The binder covered a mixed surface on a TIM barrel protein from Streptococcus suis: the exposed edge of a β-strand, the helix lying beside it, and an arginine-bearing loop between the two. The binder was a 90-residue miniprotein. All the structures and binding effects described here came from computation, with no experimental measurement.

Target sequence: TICFSGHRRYPLGSNDPALEAKSLETMKQCIELAQDLGVRVIQLAGYDVYYEEKSPETRERFIKNLRQACDWAEQAQVMLAIEIMDDPFINSIEKYLAVEKEIVS

Starting binder: GIRRFIRNNPPLRAIRRGNLAIYIYRVETRRGMPFIAVPIVDENRPDDPDPVVLLFDPDDPEFIAEGLRDNRDDYEGVDEDELRDAILSV

Predicted complex (target, then binder):
Amino acid sequence: TICFSGHRRYPLGSNDPALEAKSLETMKQCIELAQDLGVRVIQLAGYDVYYEEKSPETRERFIKNLRQACDWAEQAQVMLAIEIMDDPFINSIEKYLAVEKEIVS
Amino acid sequence: GIRRFIRNNPPLRAIRRGNLAIYIYRVETRRGMPFIAVPIVDENRPDDPDPVVLLFDPDDPEFIAEGLRDNRDDYEGVDEDELRDAILSV
């Protein structure tokens, strides 16, 4: 299982379009690296943003970008696993399941 | 898997403490993005198909220390400062 620690700095929900784009590109390349290393699972931190102000928009942006990452991972036969964090976005099993339901469509 | 990668690719650094073997690699994606990859292998679980691999952005060393603190349970029994210094040296 790959654990990438850059999610705080380049979160998928970032309000800064440059950080959002960096996050997506990094995620895409991390999925390709997993294939090269023979690793089948990438663990993601459950932060929509970490150093930025949270909002419904950061949550929606995280979910949108995670759907894109899920498409890339599916094509690469890599699983993405979201870690439940001590963070208001996902800090319980109930919040995790709500996010997962929005992604699976 | 990652065990085959470790067999076929010499690490830049290795730390062995108790049952843990920790390896440090500098890798690039197919598109040239660099990462530091740190497989952590528990030698008491040789049948584990999915050892942890910590992955760091080499262009962001201040967050390596933060990431190690966040993943402390993955390298129990290994000195965090020793591991951090080894990672930063590659």

At the start, binder P51, V53 and L55 paired their backbone with the target strand at T1, C3 and S5. Binder F35 and L55 lay against target F4 and L33. Binder R30 and R31 faced the helix's acidic D36 and E32, while several binder acids met target R8 and R9. Each mutant was compared with the working design, meaning the best one so far.

## Mutant 1: positions 31 and 70

Changing R to Y at position 31 and D to Q at position 70 was expected to hurt. Binder R31, in a loop, had formed a salt bridge with target E32, and D70, in the second helix, had formed one with target R8. The neutral replacements still touched those partners but could not pair charges. Binder R30 picked up a bridge to E32, apparently too little compensation.

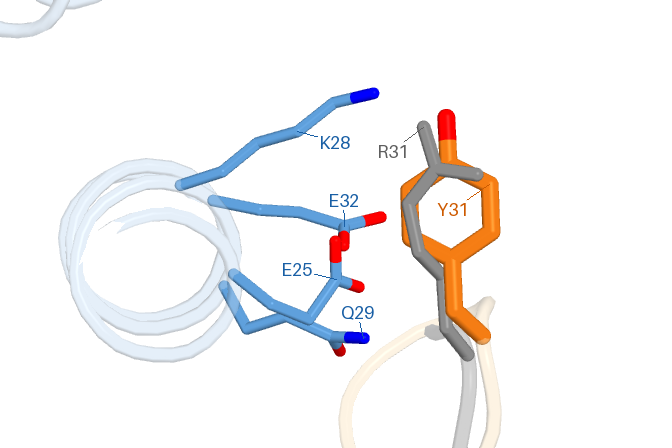
R to Y at binder position 31 near target K28, Q29 and E32, with the old side chain gray, the new one orange and target residues blue. In every panel, a dashed line is a polar contact in that particular model; a bond that most other predictions lack is treated as absent in the text.

## Mutant 2: positions 30, 50, 53 and 54

Four substitutions, R to H at position 30, D to T at 50, V to Y at 53 and L to M at 54, were predicted to be very harmful. The binder lost R30's salt bridge to target D36 and D50's hydrogen bonds to target T1. Binder Y53 kept the strand pairing and reached target L37 and V39, while position 54 only grazed the target either way. The lost polar contacts were a plausible cause, though no substitution was tested alone.

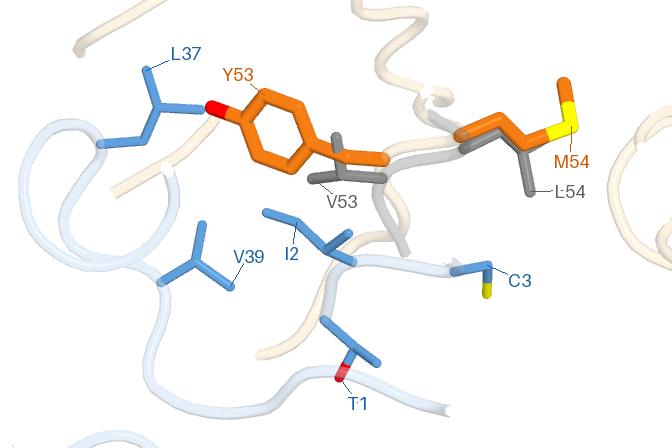
V to Y at position 53 and L to M at 54, beside target T1, I2, C3, L37 and V39.

## Mutant 3: positions 53 and 63

The mutant with V to I at position 53 and F to G at 63 was superior by the score and became the working design. Isoleucine, a good strand former one carbon larger than valine, preserved the backbone pairing and reached beyond target I2 to V39. Glycine gave up the phenylalanine's contact with target R9, but binder E66 gained a salt bridge to that arginine and D57 a hydrogen bond to target Y10. Either substitution could have supplied the benefit.

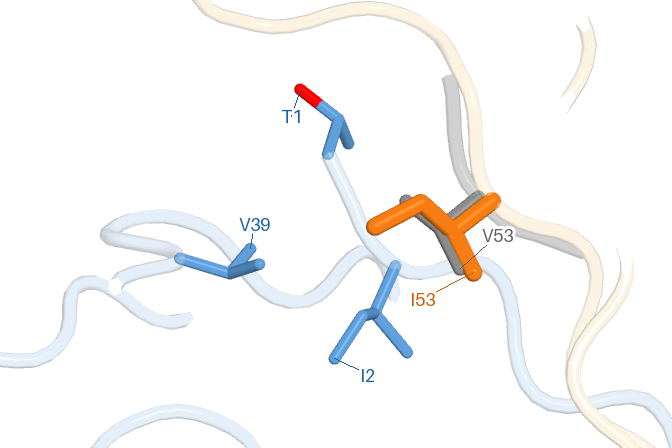
V to I at position 53, with target T1, I2 and V39.

## Mutant 4: positions 28, 37, 50 and 52

Together, E to R at position 28, A to L at 37, D to E at 50 and V to T at 52 were expected to help, and all four were carried forward. On the binder's third strand, the new leucine reached the target's own L37, which alanine had not. The longer acid at 50 kept a hydrogen bond to the backbone of target T1 and added a salt bridge to target R40. Positions 28 and 52 had little contact, so the first two changes offered the more direct explanation.

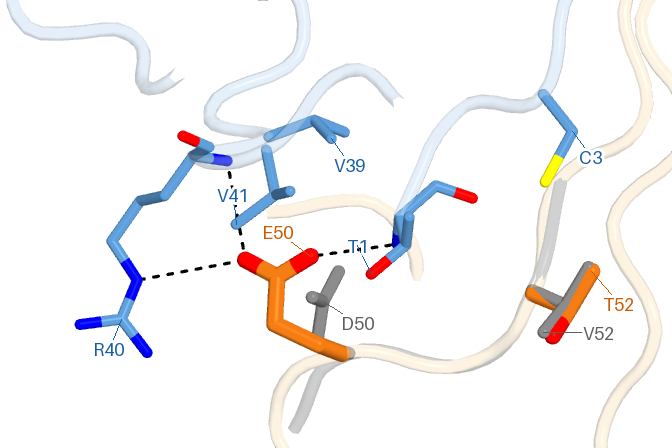
D to E at position 50 and V to T at 52, near target T1, C3 and R40.

## Mutant 5: positions 30, 55, 56 and 57

Combining R to G at position 30, L to F at 55, F to Q at 56 and D to E at 57 gave a far inferior mutant by the score. Glycine removed the binder's contacts with target E32, Q35 and D36. At 55, phenylalanine lost leucine's packing against target F4 and its backbone pairing with C3, suggesting that the ring fitted poorly at the heart of the interface. Binder Q56 largely let go of target S5, and E57 traded a hydrogen bond with target Y10 for one with T26.

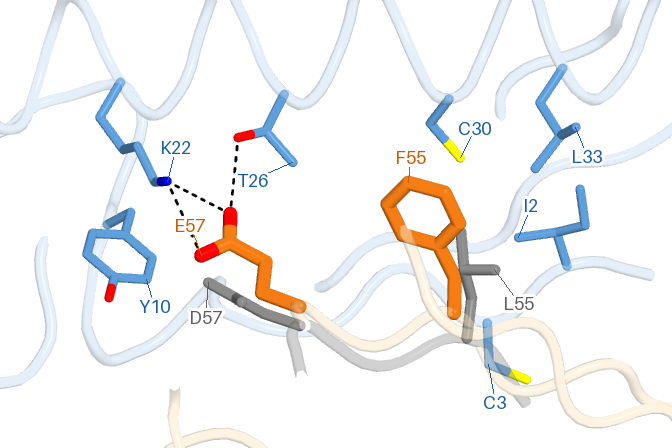
L to F at position 55 and D to E at 57, among target I2, C3, Y10, K22, T26 and L33.

## Mutant 6: positions 31 and 56

R to Y at position 31, this time with F to A at 56, was predicted to be harmful. Tyrosine again touched target E32 without a salt bridge, and alanine was too short to cover target S5 as the ring had. Both mutants carrying Y31 had fallen behind, but each had a second substitution that also removed a contact.

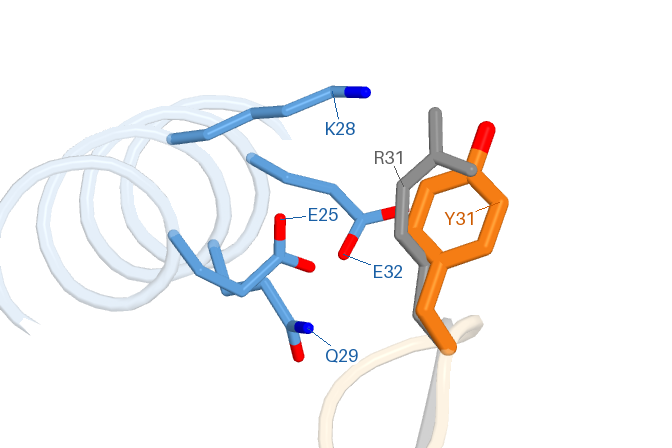
R to Y at position 31, facing target E25, K28, Q29 and E32.

## Mutant 7: position 50

On its own, E to Y at position 50 was expected to hurt. The tyrosine rested against target V41 but gave up the hydrogen bonds to T1 and R40, along with the R40 salt bridge. This binder loop seemed better served by a carboxylate that could accept hydrogen bonds than by a large ring.

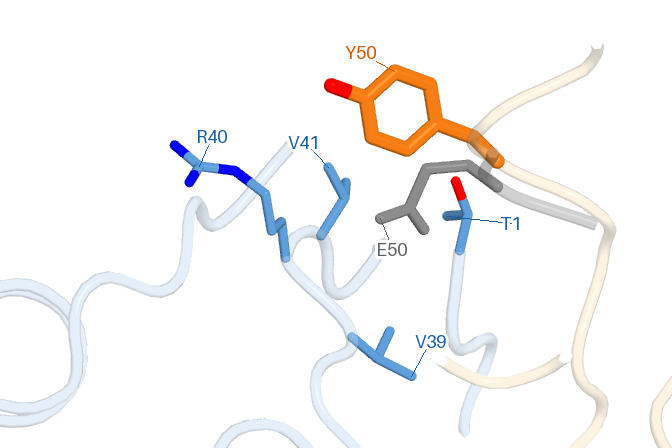
E to Y at position 50, next to target T1, R40 and V41.

## Mutant 8: positions 35, 50, 53 and 67

The set F to A at position 35, E to D at 50, I to V at 53 and G to Y at 67 was inferior by the score. Alanine stripped away the binder's packing against target F4 and T26, and nearby binder M33 lost contacts with the target helix too. The two reversions gave up the side-chain contacts with target R40 and V39, while Y67 added one with S5. Hollowing out the hydrophobic center was a likely cost, though it was not isolated.

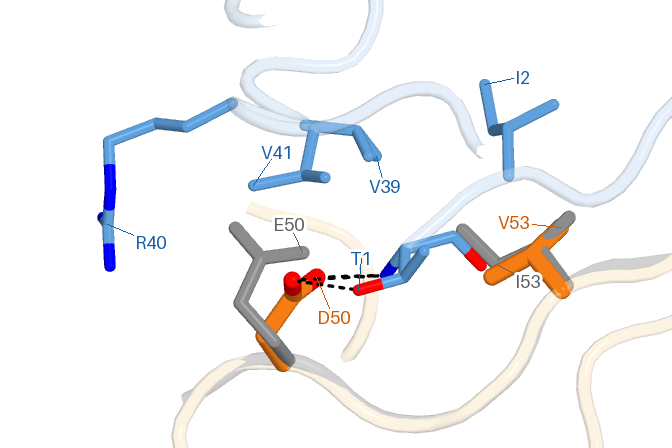
I to V at position 53 and E to D at 50, with target T1, I2, V39 and R40.

## Mutant 9: position 62

Replacing E with I at position 62 was predicted to be harmless but no improvement, so the working design stayed. The glutamate, in the binder's second helix, had bridged to target R9, whereas isoleucine made no lasting contact. With other binder acids nearby, that bridge may have been redundant.

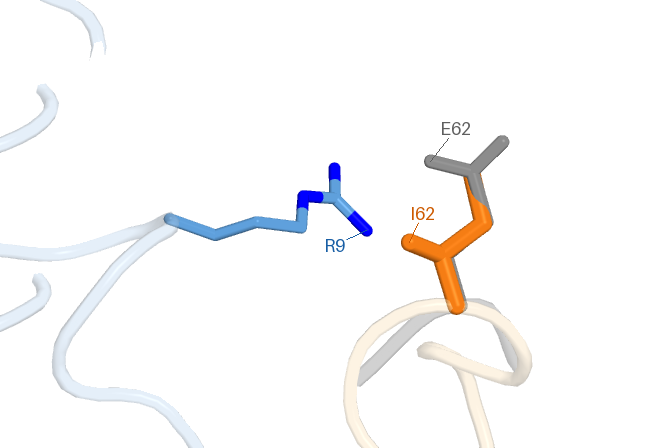
E to I at position 62, near target R9.

## Mutant 10: position 57

A single substitution, D to M at position 57, was predicted to be helpful and entered the working design. The aspartate in this binder loop had made a hydrogen bond to target Y10 and a salt bridge to K22. Methionine instead packed against target F4, Y10 and T26, and binder D59 took over polar contacts with R9 and Y10. A flexible, nonpolar chain apparently suited this partly aromatic patch better than a charge did.

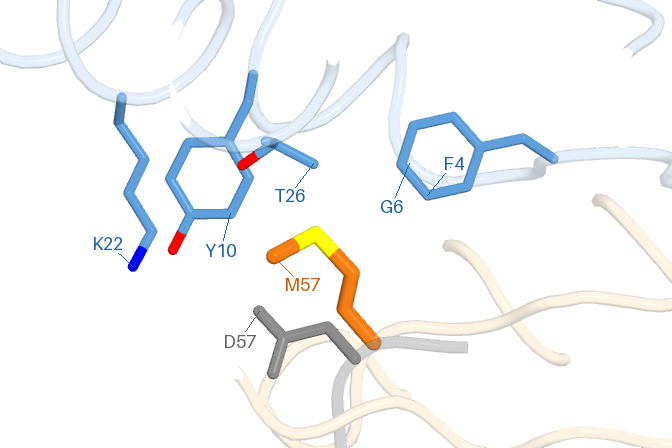
D to M at position 57, among target F4, Y10, K22 and T26.

## Mutant 11: position 2

I to E at position 2 left the score essentially level and was not kept. The residue, in the binder's first helix, lost a backbone hydrogen bond to target L37. That such a different side chain was tolerated suggested a peripheral role.

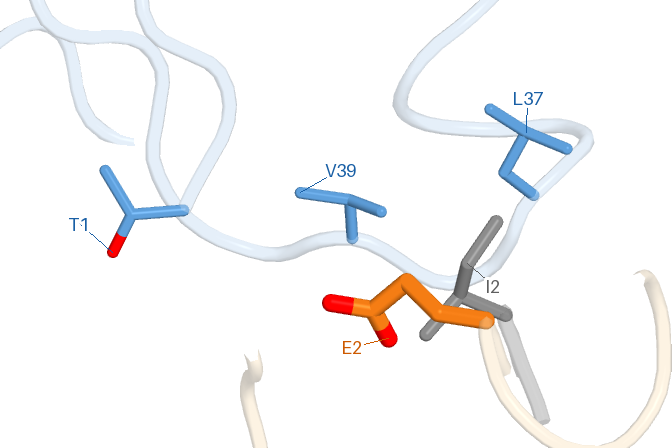
I to E at position 2, near target L37 and V39.

## Mutant 12: positions 1, 33, 37 and 60

G to A at position 1, M to G at 33, L to D at 37 and D to I at 60 were together expected to hurt badly. The mutant could not be placed reliably on the target, so its contacts were unknown. Previously, binder M33 had covered target E25, T26 and Q29, binder L37 had met target L37, and D60 had touched target R9. Putting glycine and aspartate into the same strand could have undermined both the packing and the binder's fold.

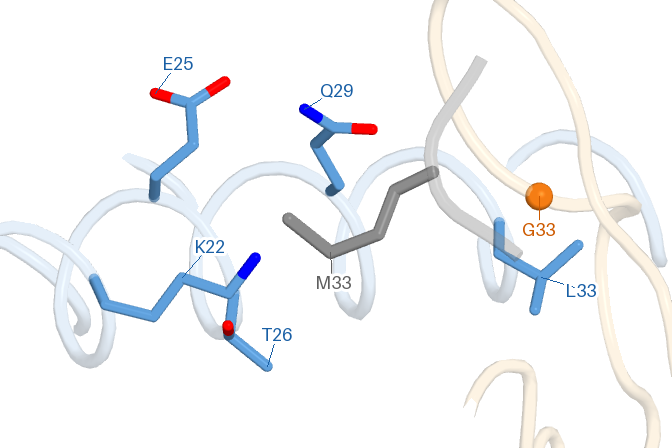
M to G at position 33, laid onto the earlier design's pose beside target E25, T26, Q29 and L33.

## Mutant 13: positions 57 and 76

Taking M back to D at position 57, with E to P at 76, was predicted to be harmful. Aspartate recovered its hydrogen bond to target Y10 but lost methionine's packing on F4, Y10 and T26. Binder position 76 made no stable target contact in either form. The result agreed with mutant 10, although an effect of proline on the fold could not be excluded.

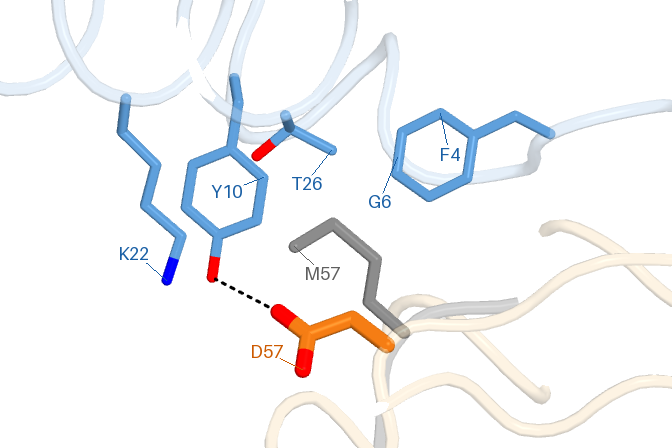
M to D at position 57, with target F4, Y10, K22 and T26.

## Mutant 14: positions 31, 57, 63 and 71

With R to S at position 31, M to D at 57, G to E at 63 and N to F at 71, the mutant was inferior by the score. Binder S31 hydrogen-bonded to target E32, E63 bridged to R8 and R9, and F71 settled against C3 and S5. Meanwhile, D57 only brushed the patch that methionine had filled. The added contacts seemed unable to offset that loss.

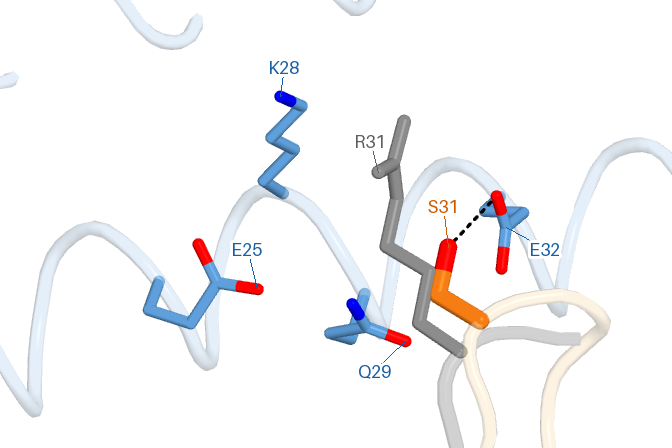
R to S at position 31, beside target K28, Q29 and E32.

## Mutant 15: positions 31 and 50

R to S at position 31 with E to D at 50 was predicted to be harmless, with no gain to carry forward. Serine replaced the salt bridge to target E32 with hydrogen bonds and removed a positive charge near target K28. Aspartate swapped contacts with target R40 for hydrogen bonds to T1. Unless opposing effects canceled, both positions accepted a shorter polar residue, which made S31 a less likely culprit in mutant 14.

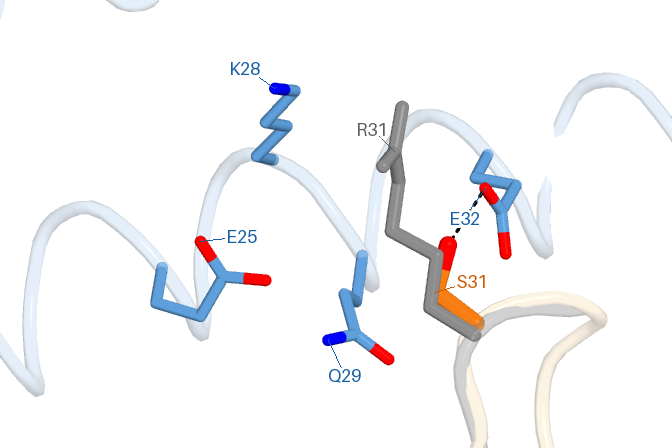
R to S at position 31, with target E25, K28, Q29 and E32.

## Mutant 16: position 66

E to W at position 66 was expected neither to help nor to hurt, and the working design stood. Tryptophan lost the salt bridge to target R8 but still lay against it. Aromatic rings can interact favorably with arginine, which may have made it an even trade.

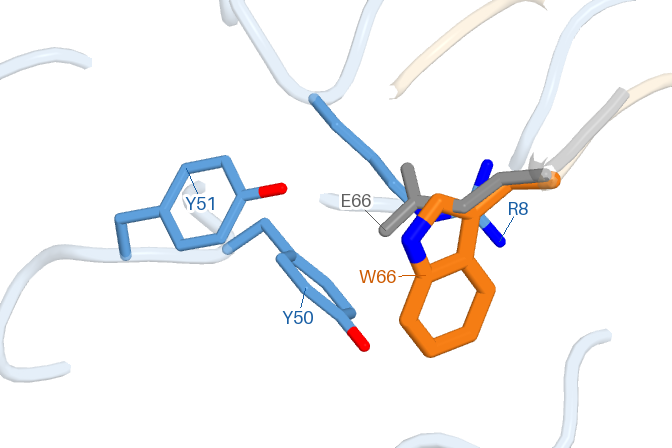
E to W at position 66, near target R8, Y50 and Y51.

## Mutant 17: positions 1, 30, 33 and 57

The combination of G to V at position 1, R to K at 30, M to F at 33 and M to F at 57 was far inferior by the score. Binder V1 remained marginal, K30 kept the bridge to target D36, and F57 retained methionine's partners while adding G6. Binder F33 lost target T26 and a hydrogen bond to Q29, and D59 lost its polar contacts with R9 and Y10. Rigid rings may have fitted less well than methionines, but the contacts did not account for so large a drop.

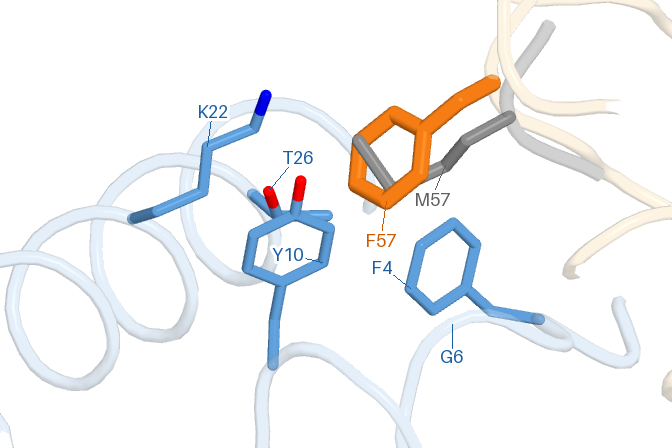
M to F at position 57, among target F4, G6, Y10 and T26.

## Mutant 18: positions 27 and 30

V to F at position 27 and R to Y at 30 were predicted to be harmful. Binder F27 touched target L33 just as valine had, while Y30 gave up the salt bridge to D36 and hardly reached the helix. The lost charge pair was a plausible cause, though extra bulk at 27 could also have contributed.

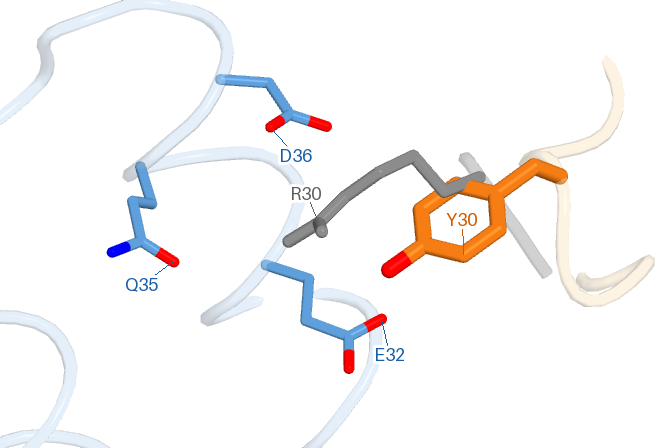
R to Y at position 30, near target E32, Q35 and D36.

## What the predictions favored

The best design overall was mutant 10, far superior to the start by the score and with a confidently modelled interface. It carried E to R at position 28, A to L at 37, D to E at 50, V to T at 52, V to I at 53, D to M at 57 and F to G at 63.

Final binder: GIRRFIRNNPPLRAIRRGNLAIYIYRVRTRRGMPFILVPIVDENRPDDPEPTILLFMPDDPEGIAEGLRDNRDDYEGVDEDELRDAILSV

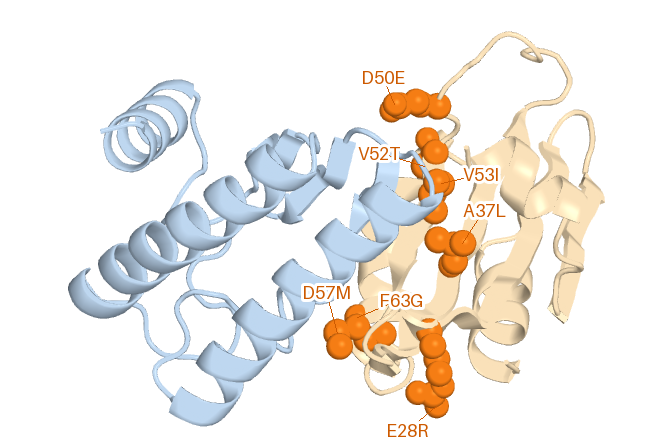
The final complex, with the target pale blue, the binder pale orange and side chains that differ from the start as orange spheres.

The predictions favored backbone pairing from binder positions 51, 53 and 55 to the target's edge strand, backed by a hydrophobic center. The clearest preference was methionine over aspartate at 57, against target F4, Y10 and T26. Binder M33, F35, L37, I53 and L55 completed that center, although their support came only from combined substitutions.

Around the rim, the predictions favored an acid at binder position 50, near target T1 and R40. Arginine at 30, opposite target D36, was the safest choice, since every mutant replacing it fell behind, always alongside other changes. Position 31 appeared to accept arginine or serine facing target E32, and positions 2, 62 and 66 each tolerated a very different residue.

The thing to avoid most clearly was tyrosine at 50, along with aspartate at 57. More tentatively, the predictions disfavored shrinking 33 or 35, putting a charge at 37, and placing aromatic rings at 30, 31, 33, 53, 55 or 57.